Designing a nanobody against a pyridoxal phosphate homeostasis protein

How can a binder grip a surface crowded with charge? This site, on the pyridoxal phosphate homeostasis protein of an Elusimicrobiota bacterium, mixes arginines, lysines and glutamates with exposed backbone. Such groups are comfortable in water, so a binder that covers them must offer something in return.

Target: MVLERLSEIQRRIEQAAQRCDRDPSKVELMAVVKYAATEDVRTLLRSGRLRFCAESRVQDAQRRRAELGEDAGKASWRFIGHLQTNKARAAAELFDSIDSVDSLKLARALDKQLADAGAQKKVLLQVKLSSRETQSGILPEELDAFKAALRETPRLKPCGMMAILPMIEPVEAVRPFCKEFKKIFDRHFPEDSIPERFLSAGMSRDYEIAVEEGANLLRIGTALFEG

Starting nanobody: QVQLVESGGGLVQAGGSLRLSCGASGTDFIIYYMGWYRQASGKQRELVASIRSYGSTYYADSVKGRFTISRDNAKNTVYLQMNSLKPEDTAVYYCKALALQRGVSDYYWGQGTQVTVSS

Modelled complex:
Amino acid sequence: MVLERLSEIQRRIEQAAQRCDRDPSKVELMAVVKYAATEDVRTLLRSGRLRFCAESRVQDAQRRRAELGEDAGKASWRFIGHLQTNKARAAAELFDSIDSVDSLKLARALDKQLADAGAQKKVLLQVKLSSRETQSGILPEELDAFKAALRETPRLKPCGMMAILPMIEPVEAVRPFCKEFKKIFDRHFPEDSIPERFLSAGMSRDYEIAVEEGANLLRIGTALFEG
Amino acid sequence: QVQLVESGGGLVQAGGSLRLSCGASGTDFIIYYMGWYRQASGKQRELVASIRSYGSTYYADSVKGRFTISRDNAKNTVYLQMNSLKPEDTAVYYCKALALQRGVSDYYWGQGTQVTVSS
Repeated sequence: MVLERLSEIQRRIEQAAQRCDRDPSKVELMAVVKYAATEDVRTLLRSGRLRFCAESRVQDAQRRRAELGEDAGKASWRFIGHLQTNKARAAAELFDSIDSVDSLKLARALDKQLADAGAQKKVLLQVKLSSRETQSGILPEELDAFKAALRETPRLKPCGMMAILPMIEPVEAVRPFCKEFKKIFDRHFPEDSIPERFLSAGMSRDYEIAVEEGANLLRIGTALFEG
Repeated sequence: QVQLVESGGGLVQAGGSLRLSCGASGTDFIIYYMGWYRQASGKQRELVASIRSYGSTYYADSVKGRFTISRDNAKNTVYLQMNSLKPEDTAVYYCKALALQRGVSDYYWGQGTQVTVSS
């Protein structure tokens, strides 16, 4: 079941990319596993078809890693949830990338833990696309200053941006937000500025639109694990 | 460490065919993506064709209809069947893979194989 769902989602991603003359091999599906059964995750990992898995809570990731054992190493793990500074050390140890960096306080906490471990960490900057007060993220007009301040955190390696698209109807109405996010991304992470750039947007209801507008890292949970 | 070895290059007359192979070797690795790039003398390296582990393929417009990429997952090998070759296909052809090893995913390149198409 989960491999059939994976195949269908991958087919839809490919078709969306082709509609826009994009190379489908450049679009990555990331499995959001927070409510998935561990054996479904193991099945995906053992298939060799899944590059990325994502967790939203450090304690859940610790439990999942223990349950999966060696199979956990069959994908790269990314953190996409709110990260409390007191969990920065554990997150730095568990994840290849922290995709939810949206404050200098968090960036400094991560950098300090990485310094103690003699390590570096990839990050994505979380951008706020909506004026809604409850949405997390760096305001677009603050991105230049935020990036300049990251000189203070040299162990963080910015590799792109993440945004949570608004929950609005009809789903096509998210397209302008995707267009704006791509514009912001291209200004701050231009083509060839780093070896691999990630524009992380698009979830179960809106990933095809996100792909059409340039997203290359999709956060798929419900469509993969719940049908 | 994952190593990529290309083979199958050579000299061929226009209109002819060649089949390139790229084998991946190493310990405990997973290949997510393999692709063929080419670099003609004095030009930038360009993507020719790619294939993901689940079979999805992509082709550059300049080769669409003439080249076919395929893979043998059991052998960790990707093939590029090149038909109806033209002098402008002359280049060094490089294999590229995205692979995970020991929890780290990274890109790997082969050393390249020369394809020369004479008119």

Every structure and outcome here is computed, and none is confirmed by experiment. Residues are numbered sequentially along each chain, not by an antibody scheme. Each mutant is made from and compared with the template, the best design so far. Edited residues always belong to the binder.

1. Tyr54Trp enlarges a CDR2 ring that rests on the target's Gln10 and Arg49. Does predicted binding go down? No, it goes up, and this mutant becomes the template. Tryptophan touches the same residues, although the binder's Ile30 leaves the target's Gly48. The broader ring probably covers their long side chains better.

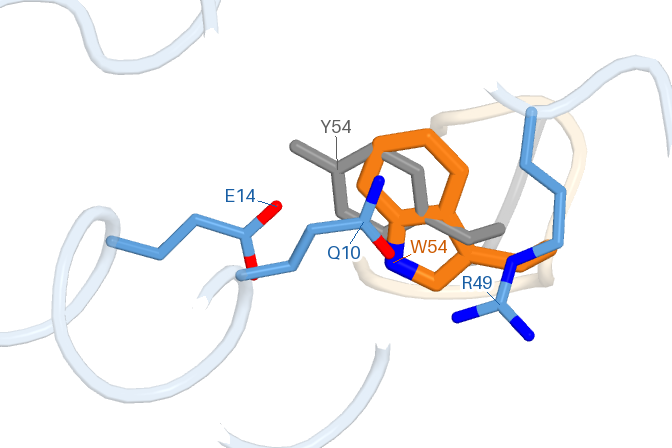
Tyr54Trp beside target Gln10, Glu14 and Arg49, with the old side chain gray, the new one orange and target residues blue. Throughout, dashed lines are the polar contacts of just the one model drawn; the text goes by what most predictions agree on, which may be fewer bonds.

2. Ser56Pro replaces a serine hydrogen-bonded to the target's Glu14. How does this alter modelled recognition? It worsens. Proline only leans on Glu14, and the binder's Ser53 loses its bond to the backbone of target Gly48. Hydrogen bonds gained elsewhere apparently cannot make up for losing a small donor beside the carboxylate.

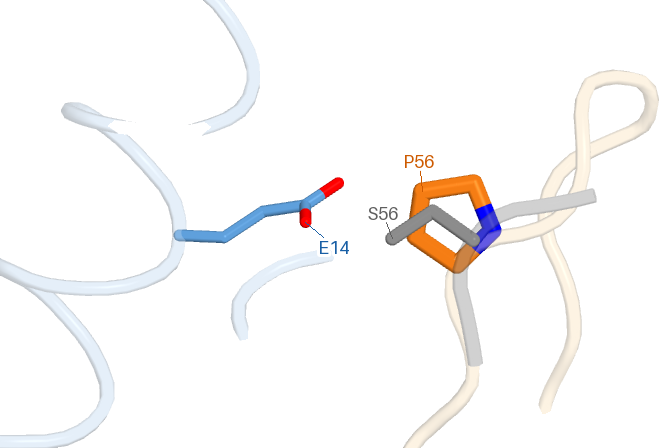
Ser56Pro with target Glu14.

3. Tyr107Arg puts a positive charge where a CDR3 tyrosine lies against the target's Glu196. Would this make a stronger or a weaker candidate? Far weaker, by prediction, with no reliable binding pose. No contacts are available to explain this, though repulsion from the target's nearby Arg51 is one possibility.

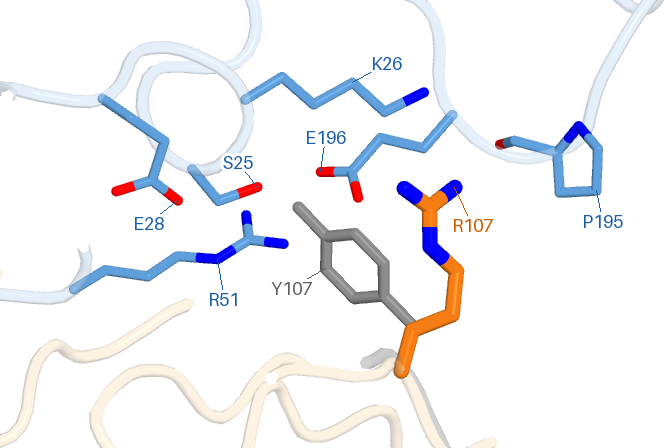
Tyr107Arg laid onto the template's pose, near target Glu28, Arg51 and Glu196.

4. Tyr58Phe removes the hydroxyl from a ring touching the target's Pro24. Which better describes the mutant, stronger than the template or weaker? Neither: predicted binding is about equal, and the template stays. Phenylalanine meets target Asp23 and Pro24, suggesting that the ring does the work here.

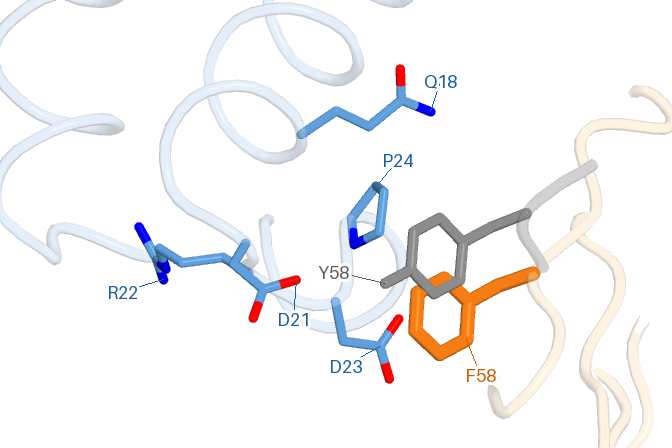
Tyr58Phe with target Asp23 and Pro24.

5. Tyr32Phe + Asp106Glu pairs a CDR1 edit with one in CDR3. Tyr32 sits against the target's Gly48, Leu50 and Arg51 and hydrogen-bonds to the backbone of its Leu50 and Lys74, while Asp106 has no lasting target contact. Does computed binding fall? No, it rises greatly, and both edits enter the template.

Phe32 keeps the packing without the hydrogen bonds, Glu106 still has no stable partner, and the binder's Trp54 gains a bond to target Glu14. Perhaps the tyrosine's bonds did not repay the cost of taking its hydroxyl out of water, but neither edit can be credited alone.

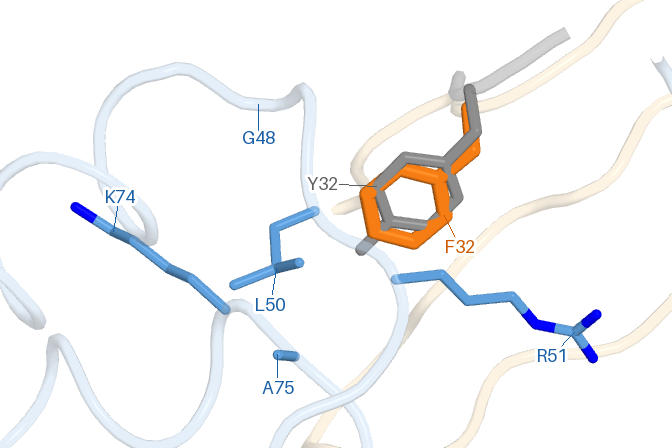
Tyr32Phe among target Gly48, Leu50, Arg51 and Lys74.

6. Leu100Ile reshapes a side chain nestled against the target's Lys74 and Ala75. What happens to predicted recognition? It worsens sharply. Isoleucine keeps those contacts and reaches target Ser76, but the binder's Gly103 and Ser105 lose their hydrogen bonds to that serine. Despite gains elsewhere, branching close to the backbone seems to disturb the fit of CDR3.

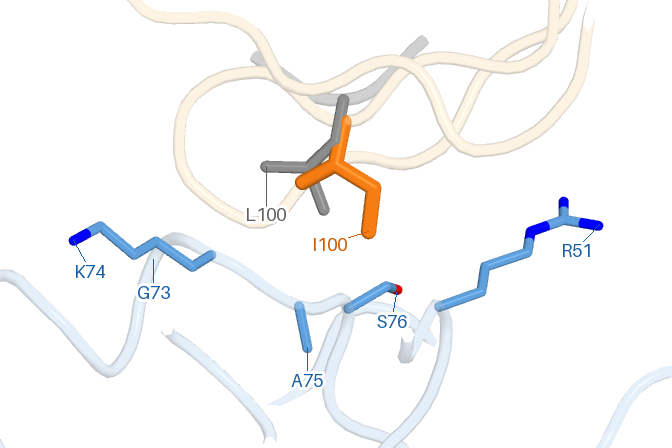
Leu100Ile with target Lys74, Ala75 and Ser76.

7. Tyr33Asn + Ser105Lys replaces a ring lying on the target's Ser25 and a serine hydrogen-bonded to its Arg51 and Ser76. Is this a stronger or a weaker candidate? Much weaker in the model, which finds no convincing pose. A long cation beside target Arg51 could be unwelcome, as could lost packing on Ser25, and the two cannot be separated.

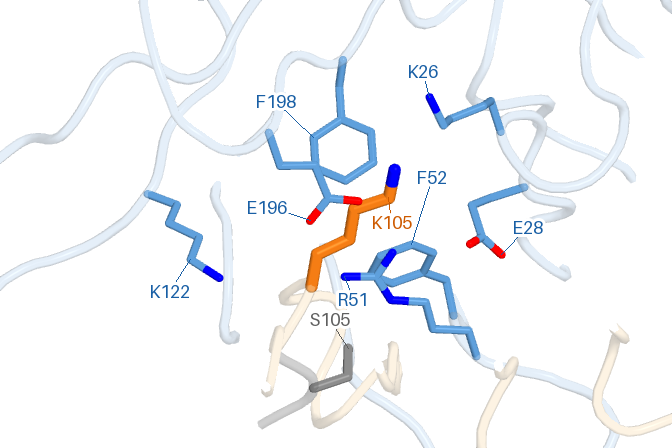
Ser105Lys laid onto the template's pose, near target Glu28, Arg51 and Lys122.

8. Ile31Val + Ser56Tyr trims a residue that grazes the target's Gly48 and enlarges the serine bonded to its Glu14. Should we expect a stronger binder than the template, or a weaker one? A far weaker one is predicted. Val31 still grazes Gly48. Tyr56 lies on target Glu14 and Pro24 and bonds to target Gln18, while the binder's Tyr58 loses its hold on target Asp23 and Pro24. The new ring may crowd out its neighbour and, like proline, it gives up the Glu14 bond, though the valine could contribute.

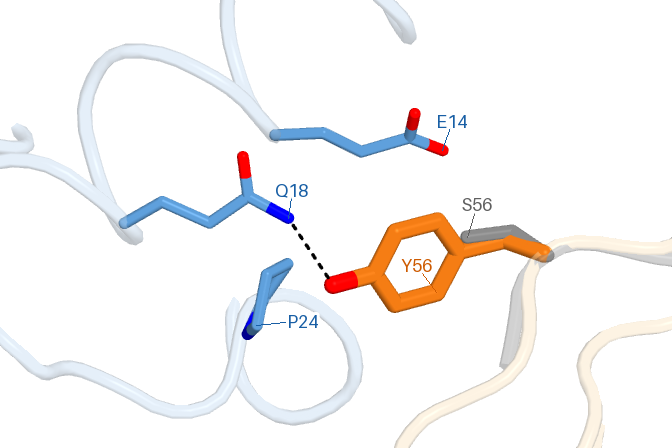
Ser56Tyr with target Glu14, Gln18 and Pro24.

9. Gly103Pro stiffens CDR3 where its backbone hydrogen-bonds to the target's Ser76. Does predicted binding go down? Yes, steeply. Proline only brushes target Ser76 and Asp96. It lacks an amide hydrogen and cannot adopt many of glycine's backbone angles, either of which could explain the lost bond.

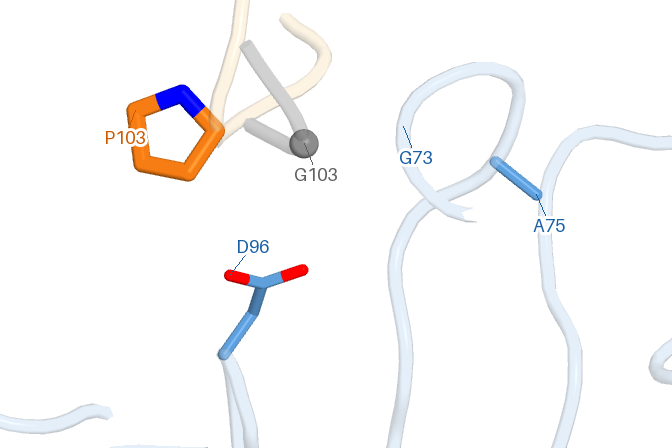
Gly103Pro near target Gly73, Ala75 and Asp96.

10. Tyr33Leu puts an aliphatic side chain in place of the ring on the target's Ser25. How does computed recognition respond? It improves, and the edit joins the template. Leucine keeps that contact, and the binder's Arg52 gains a hydrogen bond to the backbone of target Pro24. A smaller residue that remains hydrophobic, unlike the earlier asparagine, may let the arginine settle closer.

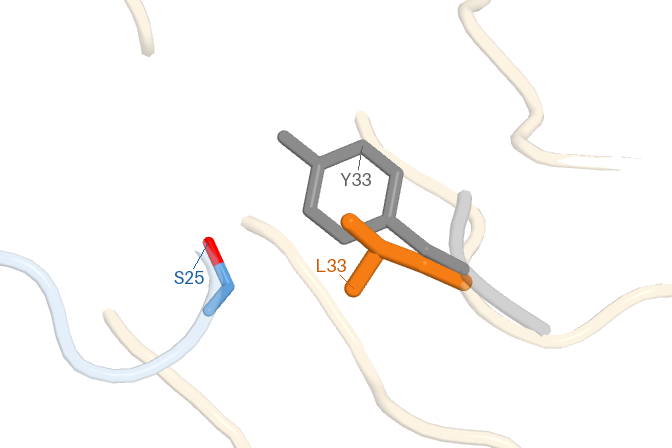
Tyr33Leu with target Ser25.

11. Leu100Glu charges the side chain that rests on the target's Lys74 and Ala75. Would the candidate be stronger or weaker? Far weaker, the prediction says. Glutamate finds no steady partner, the pose shifts, and the binder loses the bonds from its Arg52 to target Pro24 and from its Ser105 to target Ser76. Together with the isoleucine result, this suggests a need for both leucine's shape and its nonpolar surface, despite the neighbouring lysine.

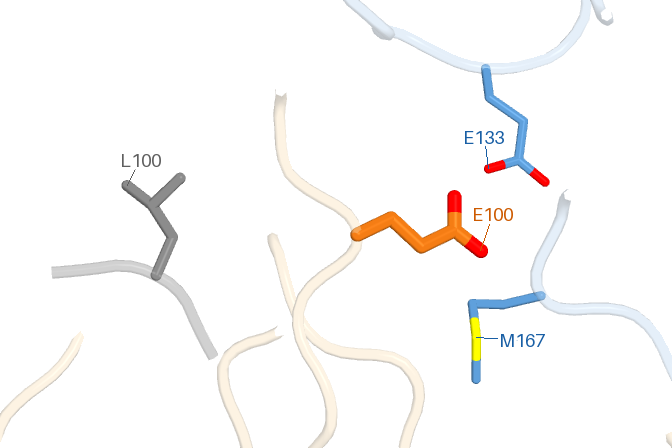
Leu100Glu, with the old binder laid onto the new pose and target Glu133 and Met167 drawn.

12. Tyr58Phe returns on the current template, where the tyrosine touches the target's Asp23 and Pro24. Is the mutant now stronger or weaker? Neither; its modelled binding is roughly equivalent, so tyrosine stays. Both contacts survive, and the hydroxyl again looks dispensable.

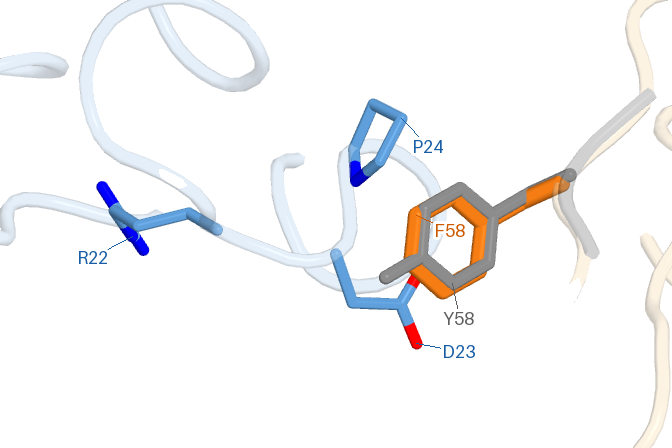
Tyr58Phe beside target Arg22, Asp23 and Pro24.

13. Leu100Pro + Ser105Ile alters the leucine on the target's Lys74 and Ala75 and the serine bonded to its Arg51 and Ser76. Does expected binding drop? Yes, severely, and no trustworthy pose emerges. Proline constrains the loop and isoleucine has no hydroxyl to offer, so either might be responsible.

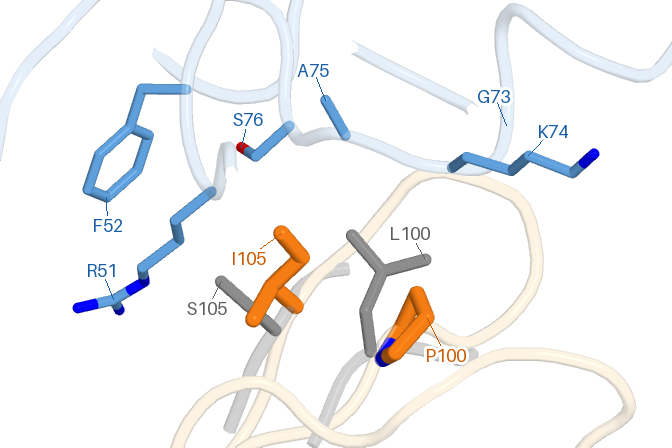
Leu100Pro + Ser105Ile with target Arg51, Lys74, Ala75 and Ser76.

14. Leu98Arg + Tyr107Ile changes a leucine lying on the target's Arg51 and a tyrosine that now only skims its Arg51 and Glu196. How does predicted recognition change? It becomes much worse. Ile107 packs against Glu196. Arg98 forms salt bridges with target Glu28 and Glu196 and bonds to the backbone of target Ser25, but sits close to the like charge of Arg51. The binder's Gly103 and Ser105 also let go of target Ser76. Repulsion and a disturbed loop plausibly outweigh the new bridges, although neither edit is isolated.

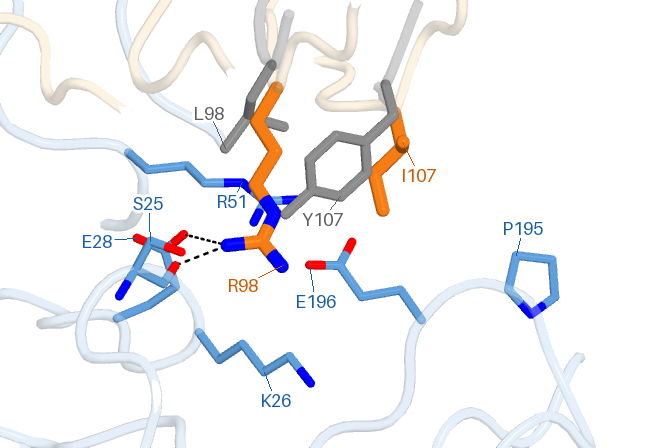
Leu98Arg + Tyr107Ile among target Ser25, Glu28, Arg51 and Glu196.

15. Ile30Val + Ser105Asn shortens a residue touching the target's Lys74 and enlarges the serine bonded to its Arg51 and Ser76. Is the candidate stronger or weaker? Weaker, as modelled. Val30 makes only glancing contact with target Gly48 and Lys74. Asn105 keeps the side-chain bonds, but the binder's backbone at 103 and 105 no longer bonds to Ser76, and its Arg52 releases target Pro24. Thinner packing, a displaced loop or both may be the cause.

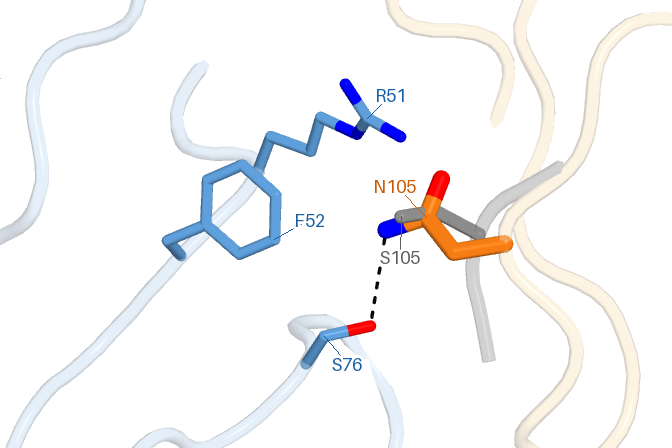
Ser105Asn with target Arg51, Phe52 and Ser76.

16. Ser53Glu + Glu106Arg replaces a serine bonded to the backbone of target Gly48 and a glutamate that, in this template, forms a salt bridge with target Lys122. Which describes the mutant, stronger or weaker? Far weaker, by computation. Glu53 merely rests on target Arg49, and Arg106 has no lasting contact. The binder's Phe32 leaves Gly48, and its Arg52 loses backbone bonds to target Pro24 and Val27. Each edit removes a polar pairing, so both may contribute.

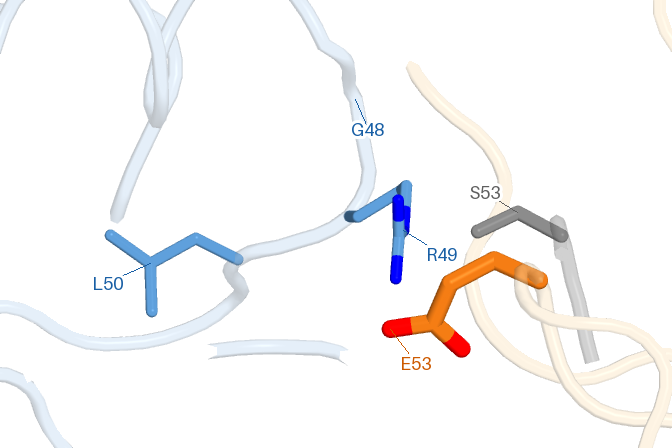
Ser53Glu with target Gly48, Arg49 and Leu50.

The best design overall is the template from mutant 10, carrying Tyr32Phe + Tyr33Leu + Tyr54Trp + Asp106Glu. It is predicted to bind far better than the start, with a confidently modelled interface.

Final nanobody: QVQLVESGGGLVQAGGSLRLSCGASGTDFIIFLMGWYRQASGKQRELVASIRSWGSTYYADSVKGRFTISRDNAKNTVYLQMNSLKPEDTAVYYCKALALQRGVSEYYWGQGTQVTVSS

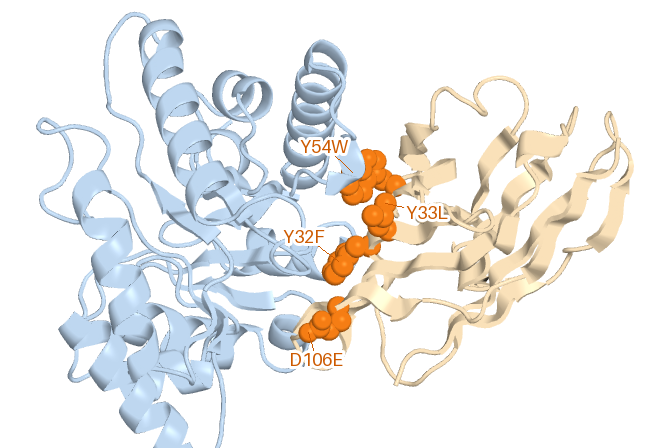
The final complex, with the target pale blue, the binder pale orange and side chains that differ from the start as orange spheres.

So what does this target want? The predictions favor nonpolar cover from the binder: tryptophan at 54 on target Gln10 and Arg49, leucine at 33 on target Ser25, leucine at 100 on target Lys74 and Ala75, and either tyrosine or phenylalanine at 58 on target Asp23 and Pro24. Phenylalanine at 32 and glutamate at 106, which ends up paired with target Lys122, are favored together.

They also favor keeping the binder's small hydrogen-bonding residues: Ser56 for target Glu14, Gly103 for target Gly73 and Ser76 and, on evidence from paired edits only, Ser53 for target Gly48 and Ser105 for target Arg51 and Ser76. The binder's Arg52, never edited, supplies a salt bridge to target Glu28. The changes to avoid, as modelled, are proline in the contact loops, bulk at 56, new positive charge near target Arg51, and anything that pulls CDR3 away from target Ser76.